# Mutating a nanobody against FlgA

Our target is the flagellar basal body P-ring formation protein FlgA, from Lichenihabitantaceae.

Target sequence: MLIASGPSCEFARAGQTIPVASVTIYPGDIIRDGMLTERELPDNFAGMSVTVLDRTALIGKTVRRTLLPGLPISINAVGEPKIITVGSQVRVTYVEGGLTISTYASALQAGAVGDTIAVRNPESGLTISGIIAKDGSILIGNS

Starting nanobody, numbered sequentially rather than by an antibody convention: EVQLVESGGGVVQPGGSLRLSCVASRIIFRLNNMAWYRQTPGNQRDWLATIEAGGDLYYADSVKGRFTVSRDNAKNTVYLQMNSLRPEDTALYYCRDKTGDYWGQGTLVTVSS

In silico complex, binder last:
């Protein structure tokens, strides 16, 4: 009898589902999956353009200001966790021909894991660049 | 096991100053974000200040301008310098390793005349 074309529905519009904190998250916390839940917001929510919409953009980030449960999370409220400060002594590691060589240098830039930063060898004064590893060392070479 | 040991608490008059210390063991201290909290009876622990491994500093509004957090990576120690103390600052003060999620035992600060 009727074609299965559904009638034009007056159903409520689907809202945007976004990640929100499930607990209070303080500045300097590292966001973990268990700290997040989902909330549906109406389509006309002001501030959507500055709100984090994807939980994968939050996991592993550091928090810059307190996040209260249930509220949209601003893109400016999170960032990469920096683990190197300017002037800090860092271990520089390079691999060549199966040989691993380590030395120490002074960081010229602050940075997070995965950043490329400049470091200065204190003995030679030469500047070299490398990638910050998770343990706080700088990786150079056959990367 | 990780241990965080706070010290420096005591009794001080309003307007006075104290410096709290927290010595950490069995962690890679230079890679960890460290924080101070406090707790009054019957209440949740309140966050006060954070010092990140990368050097960034954060303060709760209630202590901004009066408290200063700092760290000495060579000594595995984080400090809280508390100035212009008020009676409402009376609490048990806790050190926290936010990266490893460990807490100290606390040191008591009492501000009274």
């Amino acid at each position: 009898m009727l074609i299965a074309s559904g009638p034009s529905c007056e159903f409520a519009r689907a809202g945007q589902t976004i990640p929100v904190a499930s607990v209070t998250i303080y500045p300097g916390d590292i966001i973990r999956d268990g700290m997040l839940t989902e909330r549906e917001l109406p389509d006309n929510f002001a501030g959507m353009s500055v709100t984090v919409l994807d939980r994968t953009a939050l996991i592993g980030k550091t928090v810059r200001r307190t996040l209260l449960p249930g509220l949209p999370i601003s893109i400016n409220a999170v960032g990469e966790p920096k683990i190197i400060t300017v002037g800090s002594q860092v271990r520089v590691t390079y691999v060549e021909g199966g040989l691993t060589i380590s030395t120490y240098a002074s960081a010229l830039q602050a940075g997070a894991v995965g950043d490329t930063i400049a470091v200065r060898n204190p003995e030679s004064g030469l500047t070299i660049s490398g990638i910050i590893a998770k343990d706080g060392s700088i990786l150079i070479g056959n990367s | 096991e990780v241990q965080l040991v706070e010290s420096g608490g005591g009794v001080v008059q309003p307007g006075g100053s104290l410096r709290l210390s927290c010595v950490a063991s069995r962690i890679i201290f230079r890679l960890n974000n460290m924080a101070w909290y406090r707790q009054t009876p019957g209440n949740q622990r309140d966050w006060l200040a954070t010092i990140e491994a990368g050097g960034d500093l954060y303060y709760a509004d209630s202590v901004k301008g009066r408290f200063t957090v700092s760290r000495d990576n060579a000594k595995n120690t984080v400090y809280l310098q508390m100035n212009s103390l008020r009676p409402e600052d009376t609490a048990l003060y806790y050190c926290r390793d936010k990266t490893g999620d460990y807490w100290g035992q606390g040191t008591l600060v009492t501000v009274s005349s």

Every structure and binding outcome here comes from computation, and none has been measured.

## 1. T99N

We begin with T99N in CDR3, and predicted binding is stronger. Like the threonine before it, our Asn99 hydrogen-bonds to the target's Arg32 through its backbone, so the contacts don't explain the gain. This candidate becomes the incumbent, the design to beat.

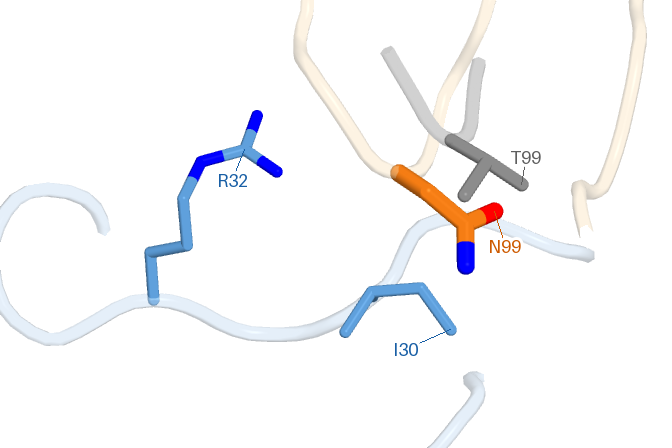
T99N near Ile30 and Arg32, with the old side chain gray, the new one orange and target residues blue. Here and below, any dashes link polar atoms that lie close in one sampled model; the description keeps to bonds found in a majority of the models.

## 2. Y58D and K98Q

Next come Y58D in CDR2 and K98Q in CDR3, and computed binding goes down. Our Tyr58 rests against the target's Pro27 and Arg64, while our Lys98 forms a salt bridge with its Asp29. The candidate has no reliable pose, and losing either the ring or the charge could be responsible. We keep the incumbent.

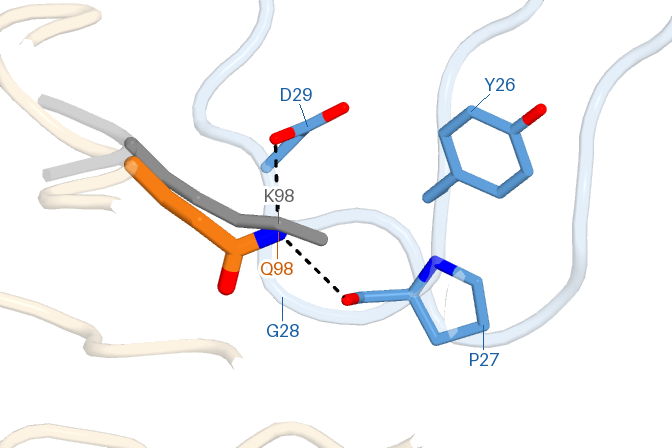
K98Q beside the target's Tyr26 through Asp29.

## 3. T50W and N99D

With T50W in CDR2 and N99D in CDR3, the modelled interface deteriorates sharply. Our Thr50 sits against the target's Pro27 and Gly28, hydrogen-bonding to the proline's backbone. Tryptophan may be too bulky there, though the new charge at 99 could also matter. No dependable pose emerges, and we drop both.

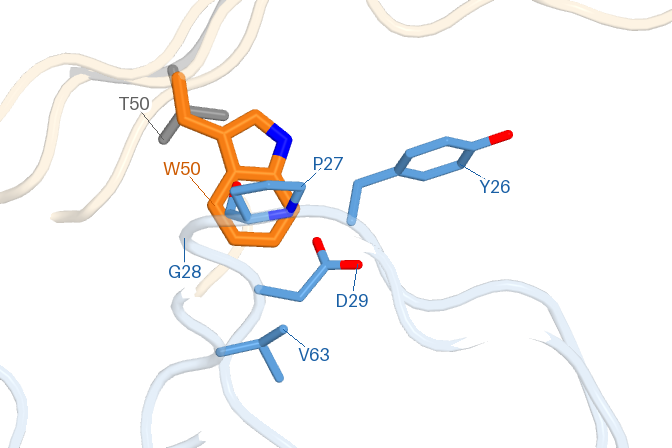
T50W laid onto the incumbent's pose, near the target's Tyr26 through Asp29 and Val63.

## 4. R30Q and D101N

R30Q in CDR1, paired with D101N in CDR3, comes out far behind in the prediction. Our Arg30 hydrogen-bonds to the backbone of the target's Asp135, and our Asp101 grazes its Arg32. Each mutation removes a charge, but without a trustworthy pose we can't say which matters. Neither stays.

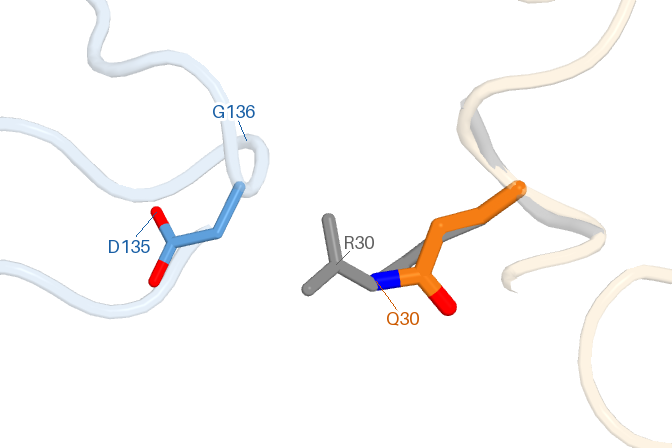
R30Q beside the target's Asp135 and Gly136.

## 5. E52D

E52D, alone in CDR2, is predicted to be harmless, though no improvement. Our Glu52 touches the target's Gly28 and hydrogen-bonds to Thr62; the shorter aspartate holds neither contact. The binder also lets go of Asp135 and its Ala53 leaves the target's Ile83, while our Asp56 gains a salt bridge with Lys82. Perhaps these changes cancel. The incumbent stands.

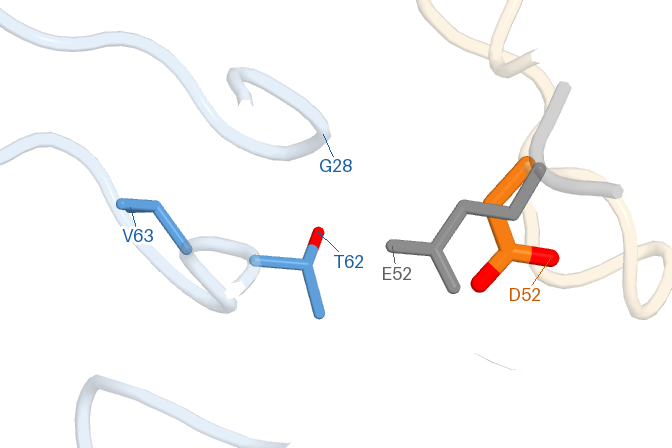
E52D near the target's Gly28, Thr62 and Val63.

## 6. A53Q and G54N

Staying in CDR2, we try A53Q with G54N, and predicted binding is much weaker. Our Ala53 lies against the target's Ile83, and the backbone of our Gly54 hydrogen-bonds to Lys82 and Thr85. That close approach to a loop may leave little room for larger side chains. The candidate's pose is uncertain, and we discard it.

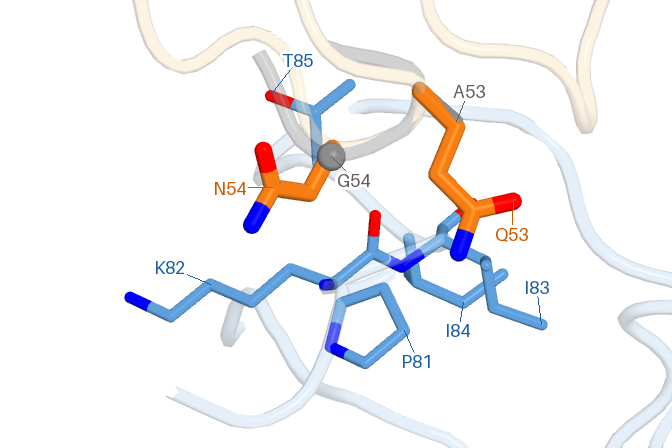
A53Q and G54N laid onto the incumbent's pose, beside the target's Pro81 through Thr85.

## 7. L31N and G54N

Now G54N accompanies L31N in CDR1, and computed binding falls steeply, with no convincing pose. Our Leu31 packs against the target's Ile83 and Asp135, and polar asparagine is a less natural partner for isoleucine. G54N now features in two large losses, which is suspicious, but it hasn't appeared alone. We keep neither.

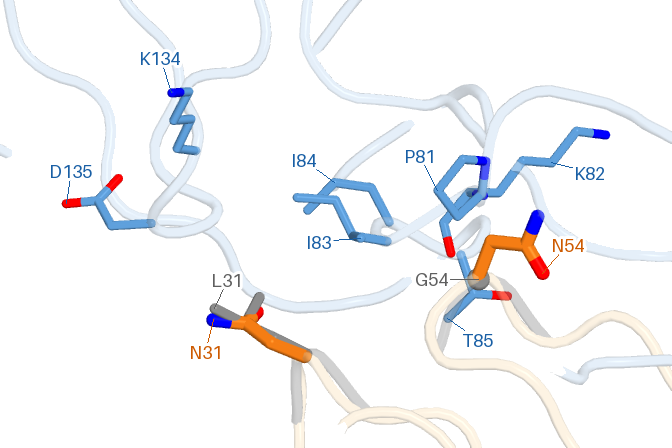
L31N and G54N laid onto the incumbent's pose, near the target's Pro81 through Thr85, Lys134 and Asp135.

## 8. G55Q and N99W

G55Q in CDR2 with N99W in CDR3 is predicted to be very harmful. Our Gly55 just brushes the target's Thr85, and our Asn99 makes its backbone bond to Arg32. Both mutations add bulk, so crowding is plausible, although no reliable pose confirms it. The incumbent remains.

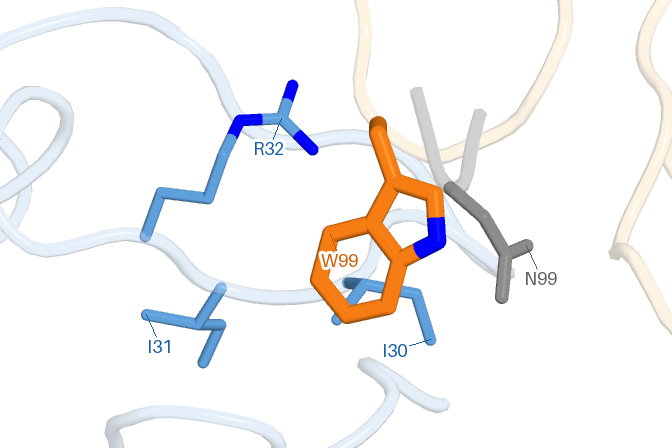
N99W laid onto the incumbent's pose, near the target's Ile30, Ile31 and Arg32.

## 9. T50S and N99L

For T50S in CDR2 plus N99L in CDR3, predicted binding is weaker. Serine keeps our Thr50's hydroxyl but lacks its methyl, perhaps loosening the fit against the target's Pro27 and Gly28. Leucine replaces a polar amide with hydrocarbon near the target's Arg32. With the pose unresolved, either could be the cause, and both are dropped.

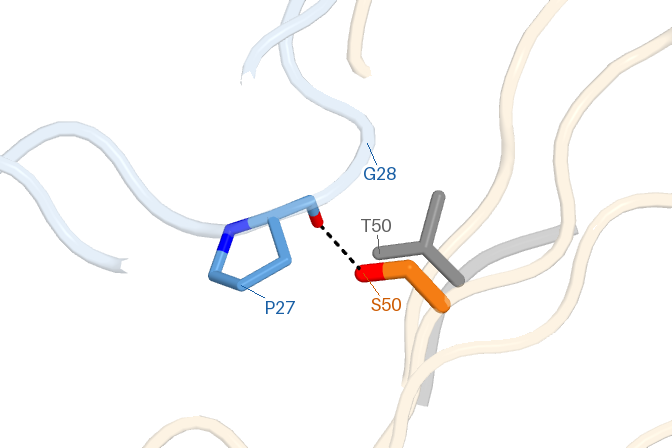
T50S beside the target's Pro27 and Gly28.

## 10. R30S and K98Q

We combine R30S in CDR1 with K98Q in CDR3, and the modelled interface improves. Our Ser30 gives up arginine's bond to the target's Asp135 and barely reaches Thr85. Our Gln98 trades the Asp29 salt bridge for a hydrogen bond, still bonds to Pro27's backbone, and touches Gly28. Meanwhile our Asn33 gains packing on Gly28, our Glu52 loses Gly28 and Thr62, and our Leu31 leaves Asp135.

We can't divide the credit, but lysine is evidently dispensable here, which makes Y58D the likelier problem in candidate 2. This is our new incumbent.

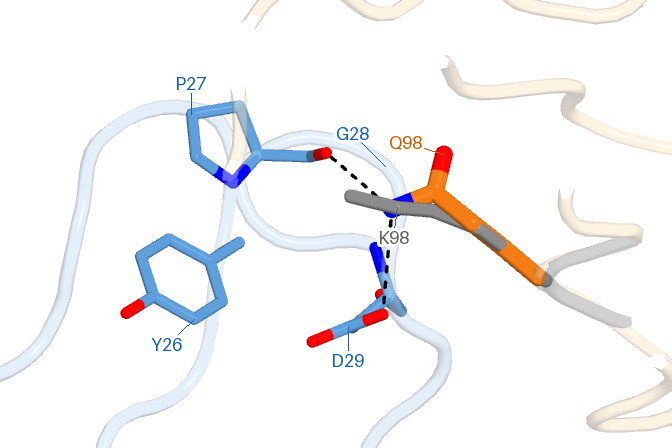
K98Q near the target's Tyr26 through Asp29, with the old binder laid onto the new pose.

## 11. N32R and D56E

With N32R in CDR1 and D56E in CDR2, computed binding goes up. Our position 32 has no lasting target contact before or after, and position 56 merely loses a glancing touch with the target's Arg64. The contacts offer no explanation, but both mutations carry forward.

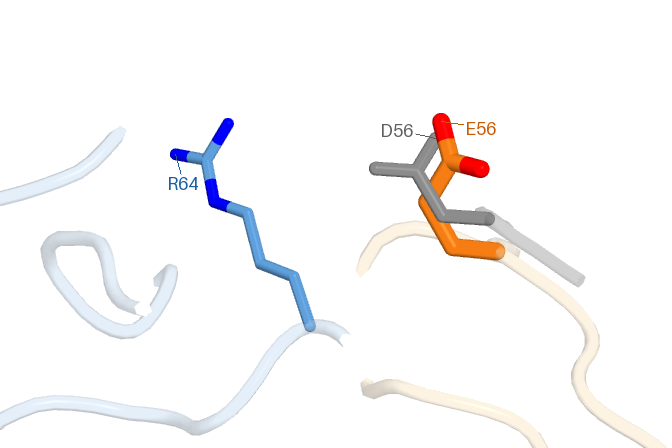
D56E near the target's Arg64.

## 12. A53F and Y58W

A53F and Y58W, both in CDR2, leave the candidate far behind in the prediction. Our Ala53 now only skims the target's Lys82 and Thr85, while our Tyr58 packs against Pro27 and Arg64. Either enlarged side chain might crowd the interface, but there is no dependable pose to inspect. We keep the incumbent.

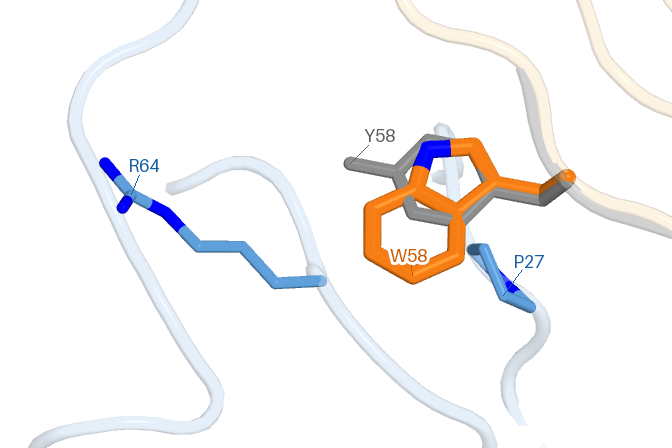
Y58W laid onto the incumbent's pose, beside the target's Pro27 and Arg64.

## 13. L31W and G100D

When we make L31W in CDR1 and G100D in CDR3, predicted binding is far weaker. Our Leu31 nestles against the target's Ile83 and Ile84, where tryptophan may not fit. Our Gly100 grazes the target's Arg32; aspartate might attract that charge, but it also restricts the backbone. The pose is uncertain, and neither mutation stays.

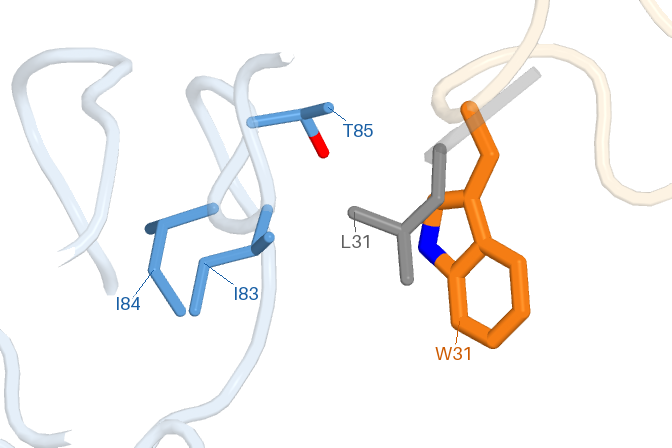
L31W beside the target's Ile83, Ile84 and Thr85.

## 14. N99Y

Here is N99Y alone in CDR3, and computed binding drops a long way. Our Tyr99 packs on the target's Ile30 and makes the backbone bond to Arg32, just as Asn99 does. The contacts don't account for the loss, but this time we can assign it to one mutation. Asparagine stays.

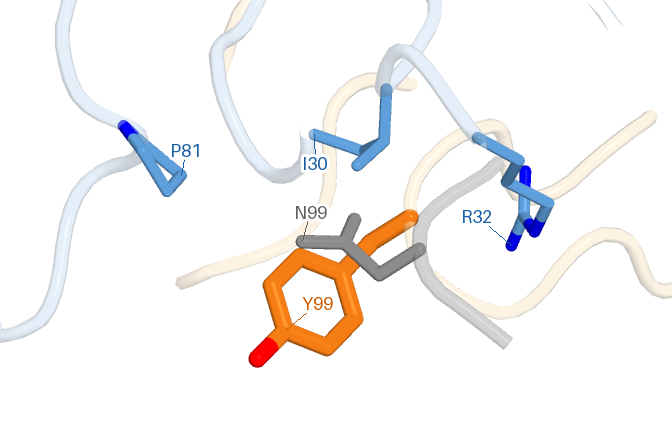
N99Y near the target's Ile30, Arg32 and Pro81.

## 15. L31F and D101G

Under L31F in CDR1 and D101G in CDR3, the modelled interface deteriorates badly. Phenylalanine fails to maintain our Leu31's packing on the target's Ile83 and Ile84, suggesting that shape matters as well as hydrophobicity. Glycine loses our Asp101's light contact with the target's Arg32, along with a complementary charge. Either could contribute, and we discard both.

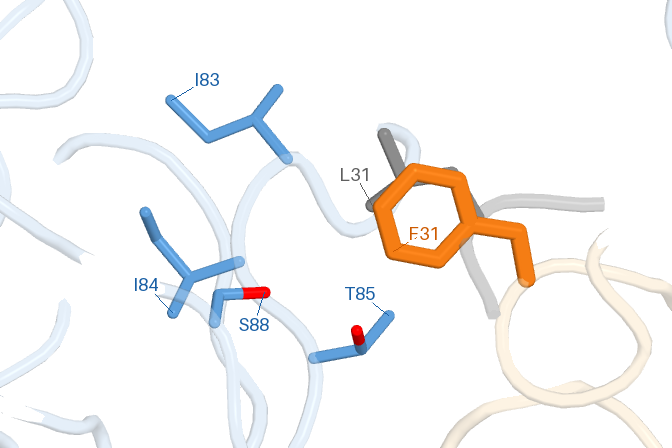
L31F near the target's Ile83 through Thr85 and Ser88.

## 16. Q98N

Q98N, alone in CDR3, is predicted to be helpful. Our shorter amide hydrogen-bonds to the backbone of the target's Gly28 instead of Pro27. It loses the hydrogen bond to Asp29 but still packs there, and the backbone bond to Arg32 survives.

Our Thr50 and Tyr58 gain packing on Gly28, while giving up packing on Pro27 and Arg64 respectively, and our Asn33 stops packing on Gly28. Perhaps the shorter side chain lets the binder settle better against this strand. We have a new incumbent.

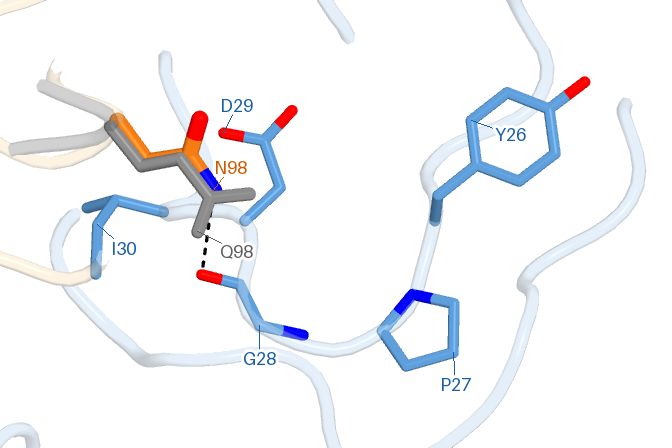
Q98N beside the target's Tyr26 through Ile30.

## 17. S30T and N98R

S30T in CDR1 with N98R in CDR3 makes predicted binding much weaker. Threonine adds a methyl where our Ser30 hardly meets the target's Thr85. Arginine could in principle pair with the target's Asp29, but may not fit where our Asn98 bonds to Gly28. No reliable pose separates their effects, and the incumbent holds.

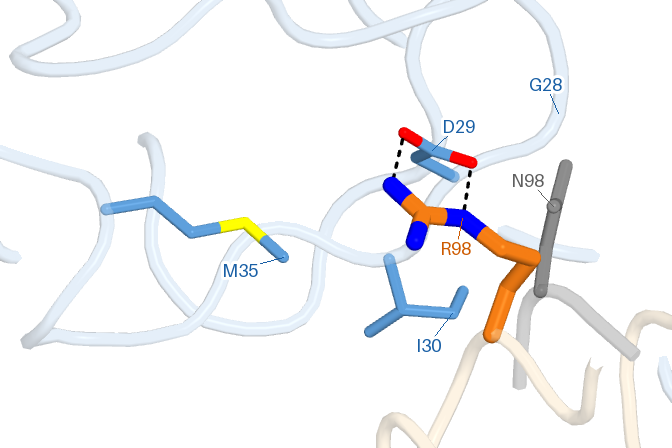
N98R near the target's Gly28, Asp29, Ile30 and Met35.

## What FlgA wants from a binder

Our best design is candidate 16, carrying R30S, N32R, D56E, K98N and T99N. It comes out far ahead of the start in the prediction, with moderate confidence in its interface.

Final sequence: EVQLVESGGGVVQPGGSLRLSCVASRIIFSLRNMAWYRQTPGNQRDWLATIEAGGELYYADSVKGRFTVSRDNAKNTVYLQMNSLRPEDTALYYCRDNNGDYWGQGTLVTVSS

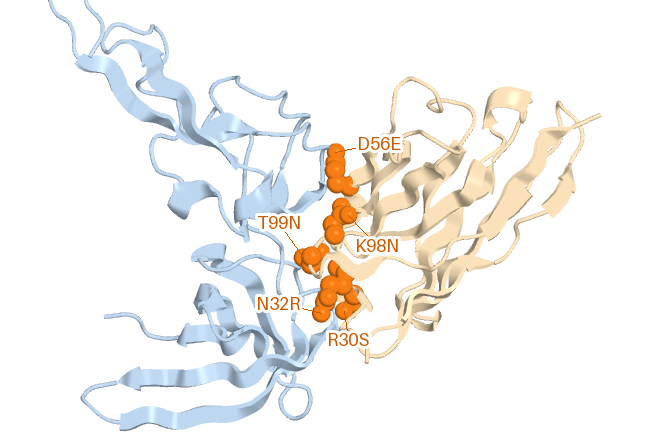
The final complex, with the target pale blue, the binder pale orange and the mutated side chains as orange spheres.

The predictions favor a close fit along the target's Tyr26 to Arg32. Our framework Trp47 covers Tyr26 and Pro27, and our Tyr58 covers Pro27 and Gly28. Compact polar side chains, our Asn33, Thr50 and Asn98, hydrogen-bond to the backbone there. The clearest evidence is for asparagine at binder positions 98 and 99, each supported by a single mutation.

Around that center, the model pairs our Arg96 with the target's Asp29, despite the like charge of nearby Arg32, and places our Asp101 against Arg32. Our Glu52 pairs with the target's Arg64, although aspartate served about equally well earlier. Our Leu31 supplies an aliphatic partner for the target's Ile83 and Ile84.

What should we avoid? The predictions disfavor tyrosine at binder position 99 and, less certainly because those mutations came in pairs, aromatics at 31 and 50, larger residues at 53 to 55, and replacing Tyr58 or Asp101. At position 98, they favor a short, neutral amide over a long positive side chain, even with the target's Asp29 next door.